# Shaping a minibinder's interface with RecX

The target was the regulatory protein RecX from Bacteroidota, possibly a single domain of it.

Target sequence: MTNQKLFNEIFSKAANYCSKSEKCNFDIFQYLKKQDYDQEIIEAVVEKLNSENYINESRYSAAFVNDKFQFSGWGKIKIAYMLGQKQIPSSIINSSLNLIDQQEYEDQLHKILKAKIKNIKTDDKSILKEKLLRFASSRGFEIENIYKIFDILGI

Starting binder, the first reference: MDEDFEKYLERFVERIRELKEENGNLTEEEIFKAFQDFLREFFFDLGSVGSGSNSSGDDSDDSKFDRLFSALYDFMREAVKRL

Predicted structure:
């Protein structure tokens, strides 16, 4: 009897939390787990939130990819890692990452590396390359794309 | 460091050793490719195991990635020097 009332209360709380900003299943799980609710009721609440479209992991993932690529300058490896930490299925992650146009992706990496070169004080091309490799890799860019930009930059 | 993490590090070192034996010398590109492959494997398994790790869910998500990357990068450079 009180289980249905408890469920409705938890669902209403979680739905309100979803209204504040886009959430994924992991976000809601952590939000409710932190309040010491049982996993079984949390899973039921999350399922209902999905069925009523308060949560949509493809929508969440696409927004995350766009935000991190456009405004944080992350490459796909780092974005995939962060979405994986939120337990987004790999099929959804891959679909969202494929929304980035390859030319746009290369242009962003080119811009980021060009700006970074200004901050590296060295005459030695070998040292410059190593520093750029470390930097771009730390942003999550793939080695193949980094070397393509190296050719464009003449280094 | 977790036992699983150490197993991944051992695999990475063994992969680098294999490449050095096959090619006699390692290019920066080969080293970084092996390193990125290692990161992908490690990050995939870390995401899969995702139990109980209280990601303190801040806007500092990238600080965890950055610290982990830096530690693994430094480890990679030391390991390559010793081979």
């Amino acid at each position: 009897m009180t289980n249905q009332k408890l469920f409705n209360e938890i669902f209403s709380k979680a739905a309100n939390y979803c209204s504040k900003s886009e959430k994924c299943n992991f976000d809601i799980f952590q939000y409710l787990k932190k309040q010491d609710y049982d996993q079984e009721i949390i899973e039921a609440v999350v399922e209902k939130l999905n069925s009523e479209n308060y949560i949509n992991e493809s929508r969440y993932s696409a927004a995350f990819v766009n935000d991190k690529f456009q405004f944080s300058g992350w490459g796909k490896i780092k974005i995939a890692y962060m979405l994986g930490q939120k337990q987004i299925p790999s099929s959804i992650i891959n679909s969202s990452l494929n929304l980035i146009d390859q030319q746009e992706y290369e242009d962003q990496l080119h811009k980021i590396l060009k700006a970074k070169i200004k901050n590296i004080k060295t005459d030695d091309k070998s040292i410059l390359k190593e520093k750029l490799l470390r930097f771009a890799s730390s942003r999550g860019f793939e080695i193949e794309n980094i070397y393509k930009i190296f050719d464009i930059l003449g280094i | 460091m977790d036992e699983d993490f150490e197993k991944y590090l051992e695999r990475f070192v063994e992969r680098i050793r294999e490449l050095k034996e096959e090619n006699g010398n390692l290019t920066e590109e080969e080293i970084f490719k092996a390193f990125q492959d290692f990161l992908r494997e490690f990050f995939f398994d870390l995401g899969s195991v995702g139990s109980g790790s209280n990601s303190s869910g801040d806007d500092s998500d990238d600080s965890k990635f950055d610290r982990l990357f830096s530690a693994l990068y430094d480890f990679m450079r030391e390991a390559v020097k010793r081979l």

All structures and effects on binding described here were computed predictions, not measurements.

## Helix 3 of the binder

The first variant carried Tyr73→Leu, replacing a binder tyrosine that hydrogen-bonded to the target's Glu130 and rested against its Arg134. What followed for predicted binding was severe impairment, and the reference was retained. The variant could not be placed reliably on RecX. Leucine has neither a hydroxyl nor a broad ring, so it probably weakened both interactions.

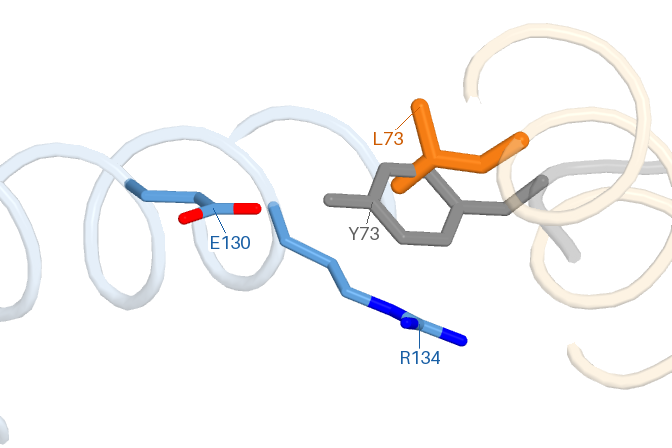
Tyr73→Leu is shown with the old side chain in gray, the new one in orange, and target Glu130 and Arg134 in blue. Dashes in these pictures mark polar contacts in a single prediction; the text follows the consensus of the predictions, so the two can differ.

Leu68→Phe enlarged a binder residue that had no consistent contact with RecX. As a result, predicted affinity fell, and leucine stayed. Phenylalanine found no lasting partner either, so the contacts did not explain the loss.

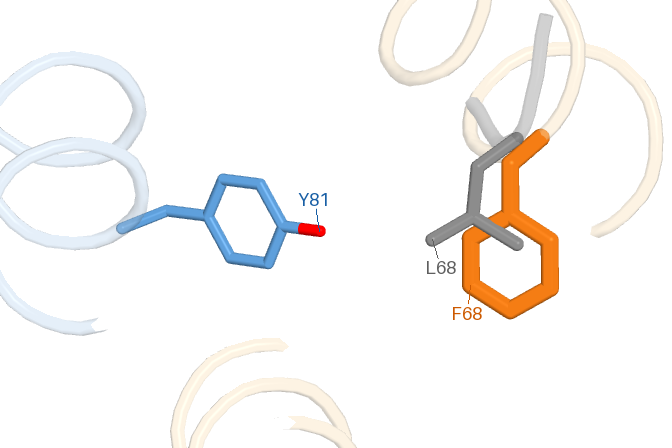
Leu68→Phe is shown with target Tyr81.

Phe69→Leu replaced a binder ring lying against the target's Ser137 and Ser138. Here the replacement sharply lowered computed binding and was dropped. No dependable bound arrangement emerged. Small serines can leave room for a large flat side chain, and leucine may have filled that space poorly.

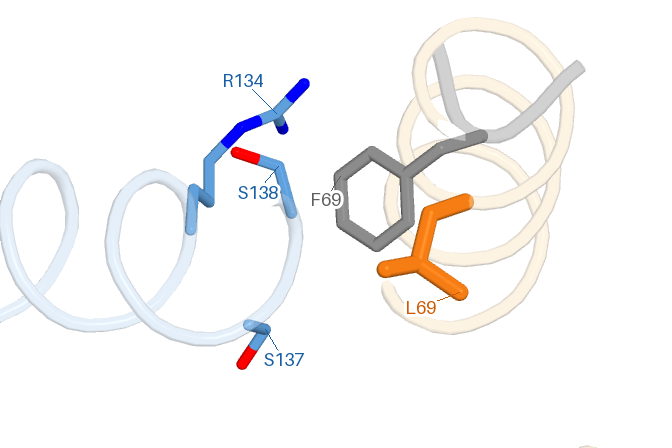
Phe69→Leu is shown with target Arg134, Ser137 and Ser138.

Asp62→Ile removed a binder charge next to the target's Trp74. Expected affinity was similar to that of the reference, which stayed in place. Isoleucine touched target Trp74 and Met82. Elsewhere, binder Ser55 gained a hydrogen bond to the backbone of target Gln85, while binder Tyr73 lost its bond to target Glu130. These changes may have offset one another.

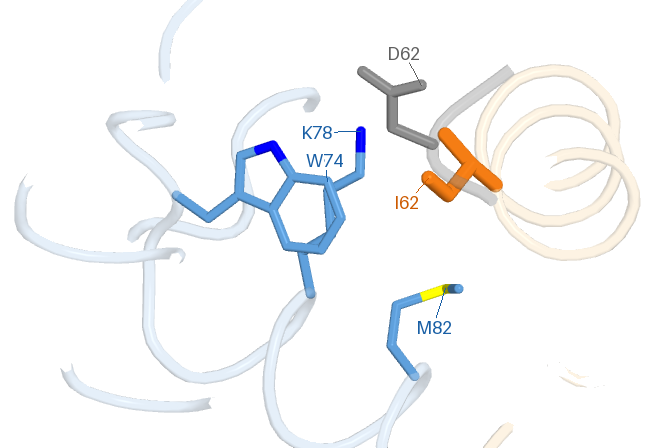
Asp62→Ile is shown with target Trp74, Lys78 and Met82.

## Helix 2 and its neighbors

The binder was next changed by Glu29→Arg, at a helix 2 position that leaned on the target's Tyr147. Predicted binding was enhanced, and this variant became the reference. Arginine kept that contact, while binder Lys33 lost touch with target Ile143. No new salt bridge appeared, but a positive charge may have suited the nearby target Glu144 better than a negative one.

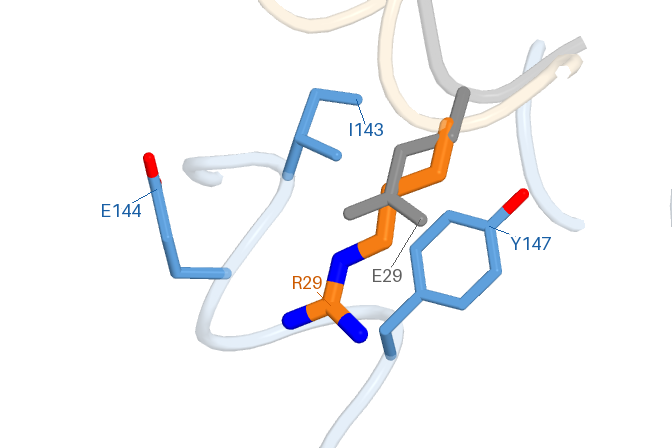
Glu29→Arg is shown with target Ile143, Glu144 and Tyr147.

Asp58→Gly removed a binder loop side chain with no regular partner on RecX. Modelled affinity was neither gained nor lost, and aspartate remained. Glycine was equally unengaged, suggesting that the position contributed little, although binder Lys33 regained its contact with target Ile143.

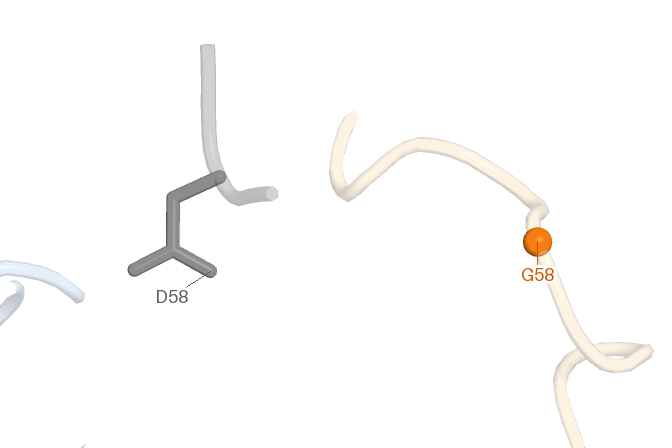
Asp58→Gly is shown with the earlier binder overlaid on the new pose and no target residue near enough to draw.

Phe32→Leu shortened a binder side chain nestled against the target's Leu133 and Ile143. Here predicted binding held steady, and the reference was unchanged. Leucine reached both partners, so this patch apparently needed hydrophobic bulk more than an aromatic ring.

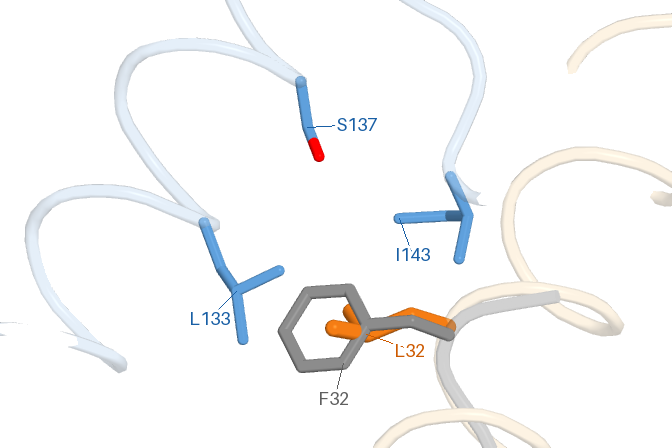
Phe32→Leu is shown with target Leu133, Ser137 and Ile143.

Phe43→Thr replaced the binder ring that met the target's Tyr81. Computed affinity was close to that of the reference, and phenylalanine was kept. Threonine still touched the tyrosine. Binder Lys33 and Phe44 picked up contacts with target Ile143 and Ser90, respectively, and binder Asp62 formed a salt bridge with target Lys68, while binder Ser70 lost its hydrogen bond to target Arg134. The ring seemed dispensable, perhaps because the interface could adjust.

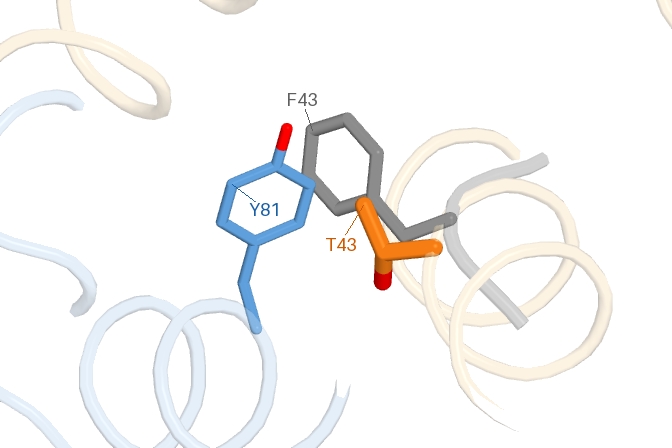
Phe43→Thr is shown with target Tyr81.

Arg29→Leu put a neutral side chain where the binder's arginine lay along target Tyr147. What followed was impaired binding in the prediction, so arginine stayed. Leucine touched target Ile143 instead. Since arginine had also outperformed glutamate, the position seemed to favor long reach combined with positive charge.

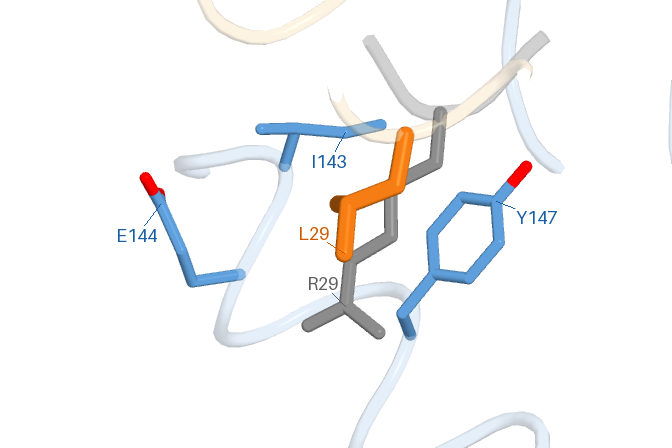
Arg29→Leu is shown with target Ile143, Glu144 and Tyr147.

Glu28→Trp enlarged a binder residue that only grazed the target's Glu130 and Tyr147. Expected affinity neither rose nor fell appreciably, and the replacement was not adopted. Tryptophan hydrogen-bonded to target Ser126, including its backbone, and pressed against target Glu130 and Leu133. The backbone of binder Arg29 also bonded to target Tyr147, and binder Phe32 reached target Glu130. The added contacts brought no evident benefit, possibly because covering polar groups carries a cost in displaced water.

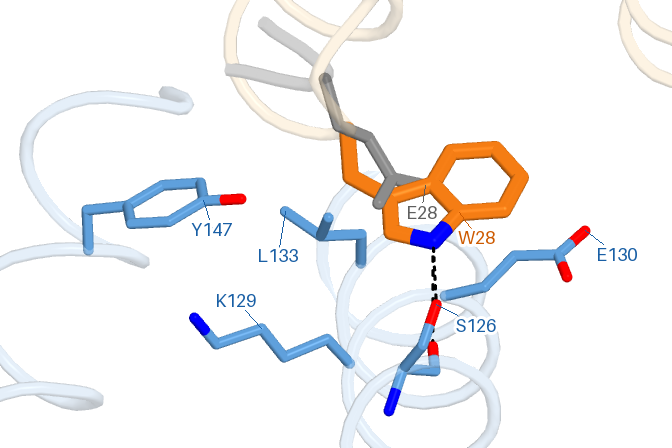
Glu28→Trp is shown with target Ser126, Lys129, Glu130, Leu133 and Tyr147.

## The target surface from Ser137 to Ile143

Phe69→Leu was then made in the reference containing Arg29, where the binder's ring still covered target Ser137 and Ser138. Here it greatly lowered predicted binding and was again set aside. Leucine touched Ser138 but no longer Ser137, while binder Lys33 recovered its contact with target Ile143. This supported the idea that the ring's breadth was needed to span both serines.

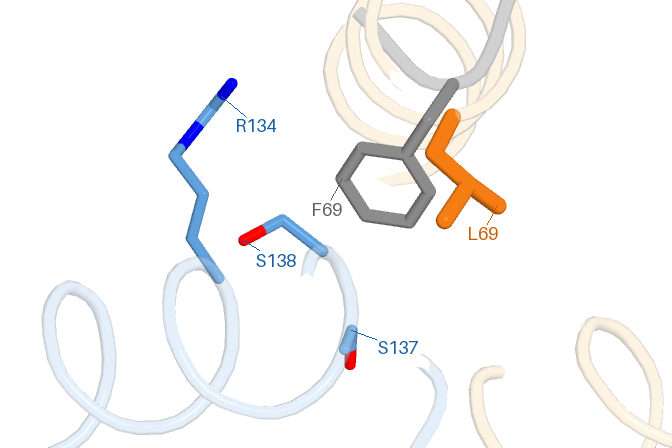
Phe69→Leu is shown beside target Arg134, Ser137 and Ser138.

Gln36→Lys replaced a binder glutamine that sat against target Ile77, Glu142 and Ile143 and hydrogen-bonded to the target backbone at Phe141 and Ile143. Modelled affinity was far lower than for the reference, and glutamine was retained. The variant had no trustworthy placement on RecX. An amide can both donate and accept hydrogen bonds, whereas lysine's amino group only donates, so the backbone pairing probably could not be reproduced.

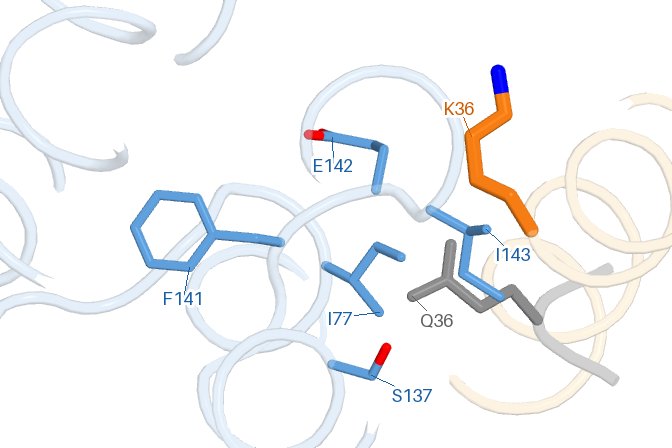
Gln36→Lys is shown with target Ile77, Ser137, Phe141, Glu142 and Ile143.

## The binder's long loop and flanking helices

The binder was changed by Gly47→Asn, at a helix 2 position that had no persistent contact with RecX. Computed binding was enhanced, and the variant became the reference. Asparagine hydrogen-bonded to target Gln85 and the backbone of target Tyr81, and lay against target Gly84. Further away, the backbone of binder Arg29 bonded to target Tyr147, binder Asp59 met target Phe64, and binder Ser60 bonded to target Lys68. The amide probably supplied an anchor that also helped position the loop.

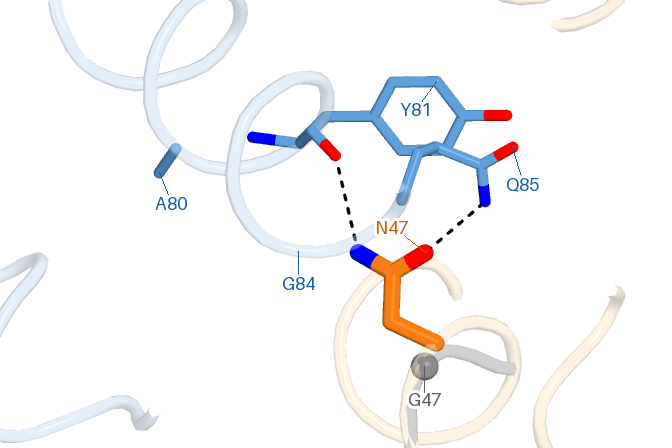
Gly47→Asn is shown with target Ala80, Tyr81, Gly84 and Gln85.

Asp62→Glu lengthened a binder residue that now touched target Trp74 and Lys78 and formed a salt bridge with the latter. As a result, predicted affinity declined, and aspartate stayed. Glutamate preserved those contacts, while binder Asp58 paired with target Lys86 and binder Asp61 met target Met82. However, binder Asp59 lost its hydrogen bond to target Tyr60 and its contact with target Phe64, though it also escaped the like charge of target Asp27. Isoleucine had been tolerated at position 62 before the Phe64 contact formed, so the cost may have come from disturbing the loop's newer arrangement.

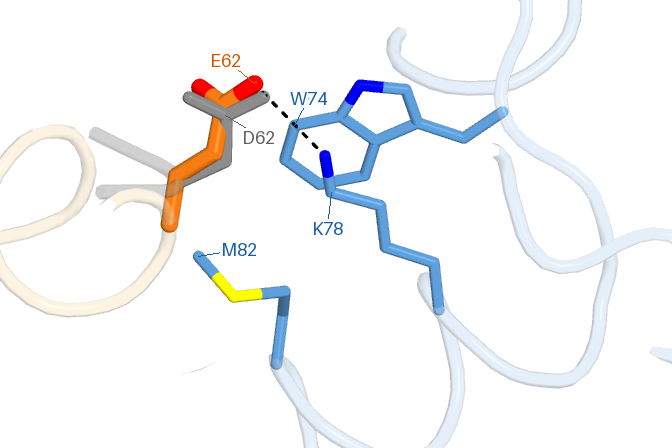
Asp62→Glu is shown with target Trp74, Lys78 and Met82.

Asn54→Ser trimmed a binder loop residue that just brushed the target's Gln30. Here expected binding stayed level, and the reference stood. Serine made no lasting contact, suggesting that the original one had been worth little.

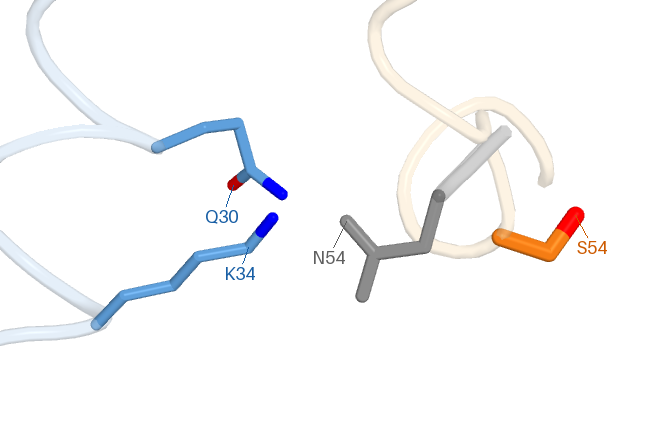
Asn54→Ser is shown with target Gln30 and Lys34.

Asp61→Ala removed a binder loop charge in marginal contact with target Met82. Computed affinity was lower than for the reference, and the variant was discarded. Alanine settled against target Met82 and Gln85, and salt bridges formed from binder Asp58 to target Lys86 and from binder Asp74 to target Arg134. Yet binder Asp59 again parted from target Tyr60, Phe64 and Asp27. That shift in the loop may have outweighed the gains.

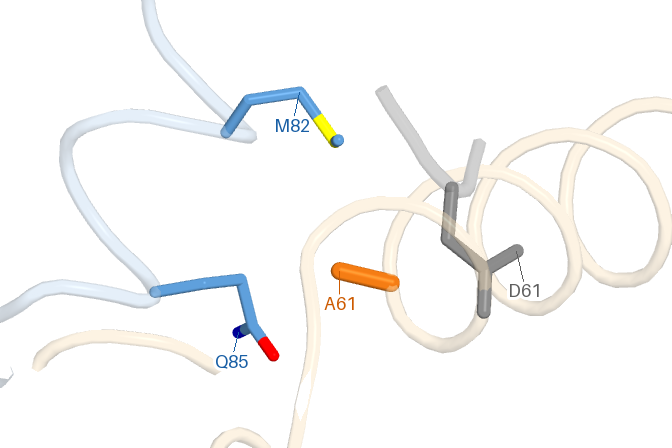
Asp61→Ala is shown with target Met82 and Gln85, the earlier binder overlaid on the new pose.

Arg40→Lys exchanged basic residues where the binder's helix 2 rested on target Ile77. No net effect on binding was predicted, and arginine was kept. Lysine made the same contact, presumably because either residue offers a long hydrocarbon stem.

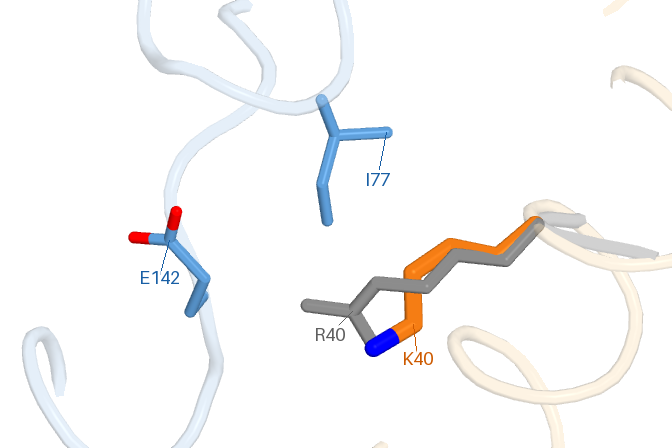
Arg40→Lys is shown with target Ile77 and Glu142.

Asn47→Leu replaced the binder amide that touched target Gly84 and bonded to target Gln85 and the Tyr81 backbone. Some modelled affinity was lost as a result, and asparagine remained. Leucine lay against Gly84 and Gln85 without either hydrogen bond. Binder Asp62 gained a contact with target Met82, but binder Asp59 and Ser60 lost their links to target Tyr60, Phe64 and Lys68. Asparagine's advantage over both glycine and leucine suggested that polar bonding mattered beyond simply filling space.

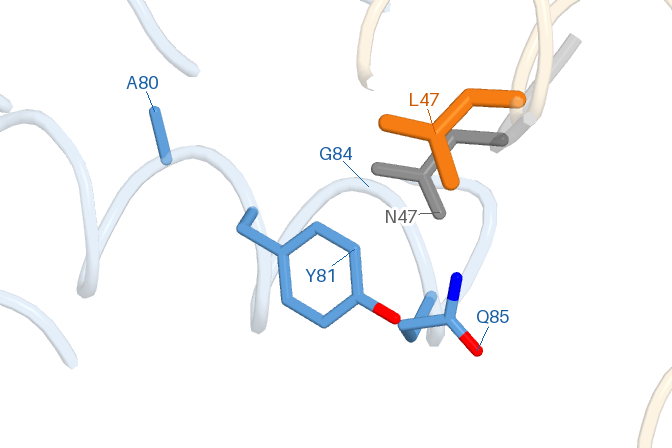
Asn47→Leu is shown with target Ala80, Tyr81, Gly84 and Gln85.

Asn54→His introduced a ring where the binder loop skimmed target Gln30. Predicted affinity was similar to that of the reference, which was retained. Like serine, histidine found no stable partner, consistent with a position at the fringe of the interface.

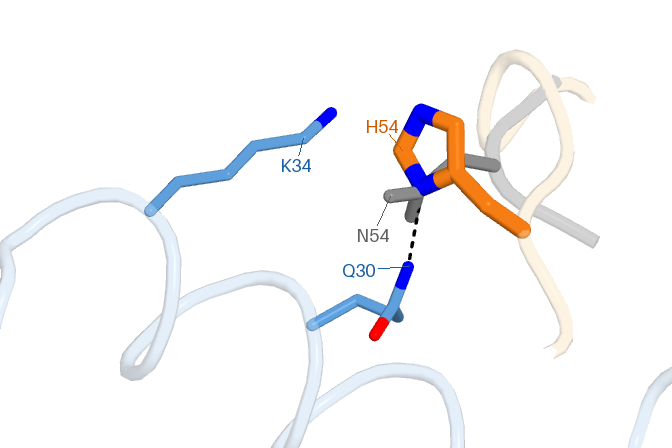
Asn54→His is shown with target Gln30 and Lys34.

## The interface as a whole

The best design overall was Glu29→Arg/Gly47→Asn. It was predicted to bind far better than the starting binder, and its interface was modelled with confidence.

Final binder sequence: MDEDFEKYLERFVERIRELKEENGNLTEREIFKAFQDFLREFFFDLNSVGSGSNSSGDDSDDSKFDRLFSALYDFMREAVKRL

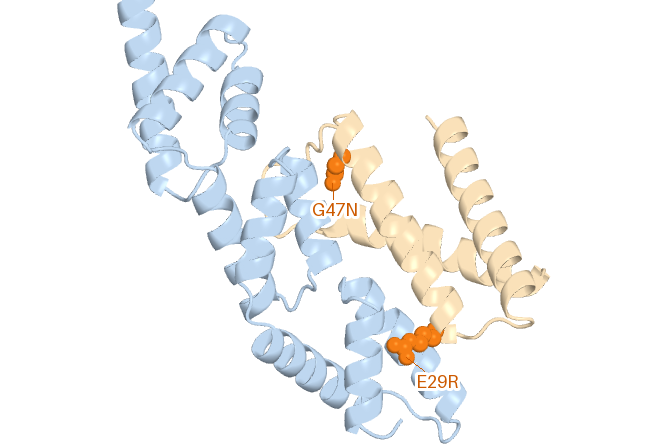
The whole Glu29→Arg/Gly47→Asn complex is shown with RecX in pale blue, the binder in pale orange and the replaced side chains as orange spheres.

The predictions favored a binder built around Gln36, Phe69 and Tyr73: an amide to pair with the target backbone at Phe141 and Ile143, a broad ring over target Ser137 and Ser138, and a tyrosine against target Arg134. They also favored a long, positive side chain at binder position 29, beside target Tyr147, and a hydrogen-bonding amide at position 47, facing target Tyr81 and Gln85. The binder was more permissive elsewhere, accepting Trp28, Leu32, Lys40, Thr43, Ser54, His54 or Gly58 individually without a clear predicted gain.

The replacements most strongly disfavored were lysine at binder position 36 and leucine at 69 or 73. Leucine at 29 or 47 and phenylalanine at 68 carried smaller predicted costs. With Asn47 present, the predictions also favored keeping binder Asp61 and Asp62, perhaps because they helped hold binder Asp59 against target Tyr60 and Phe64.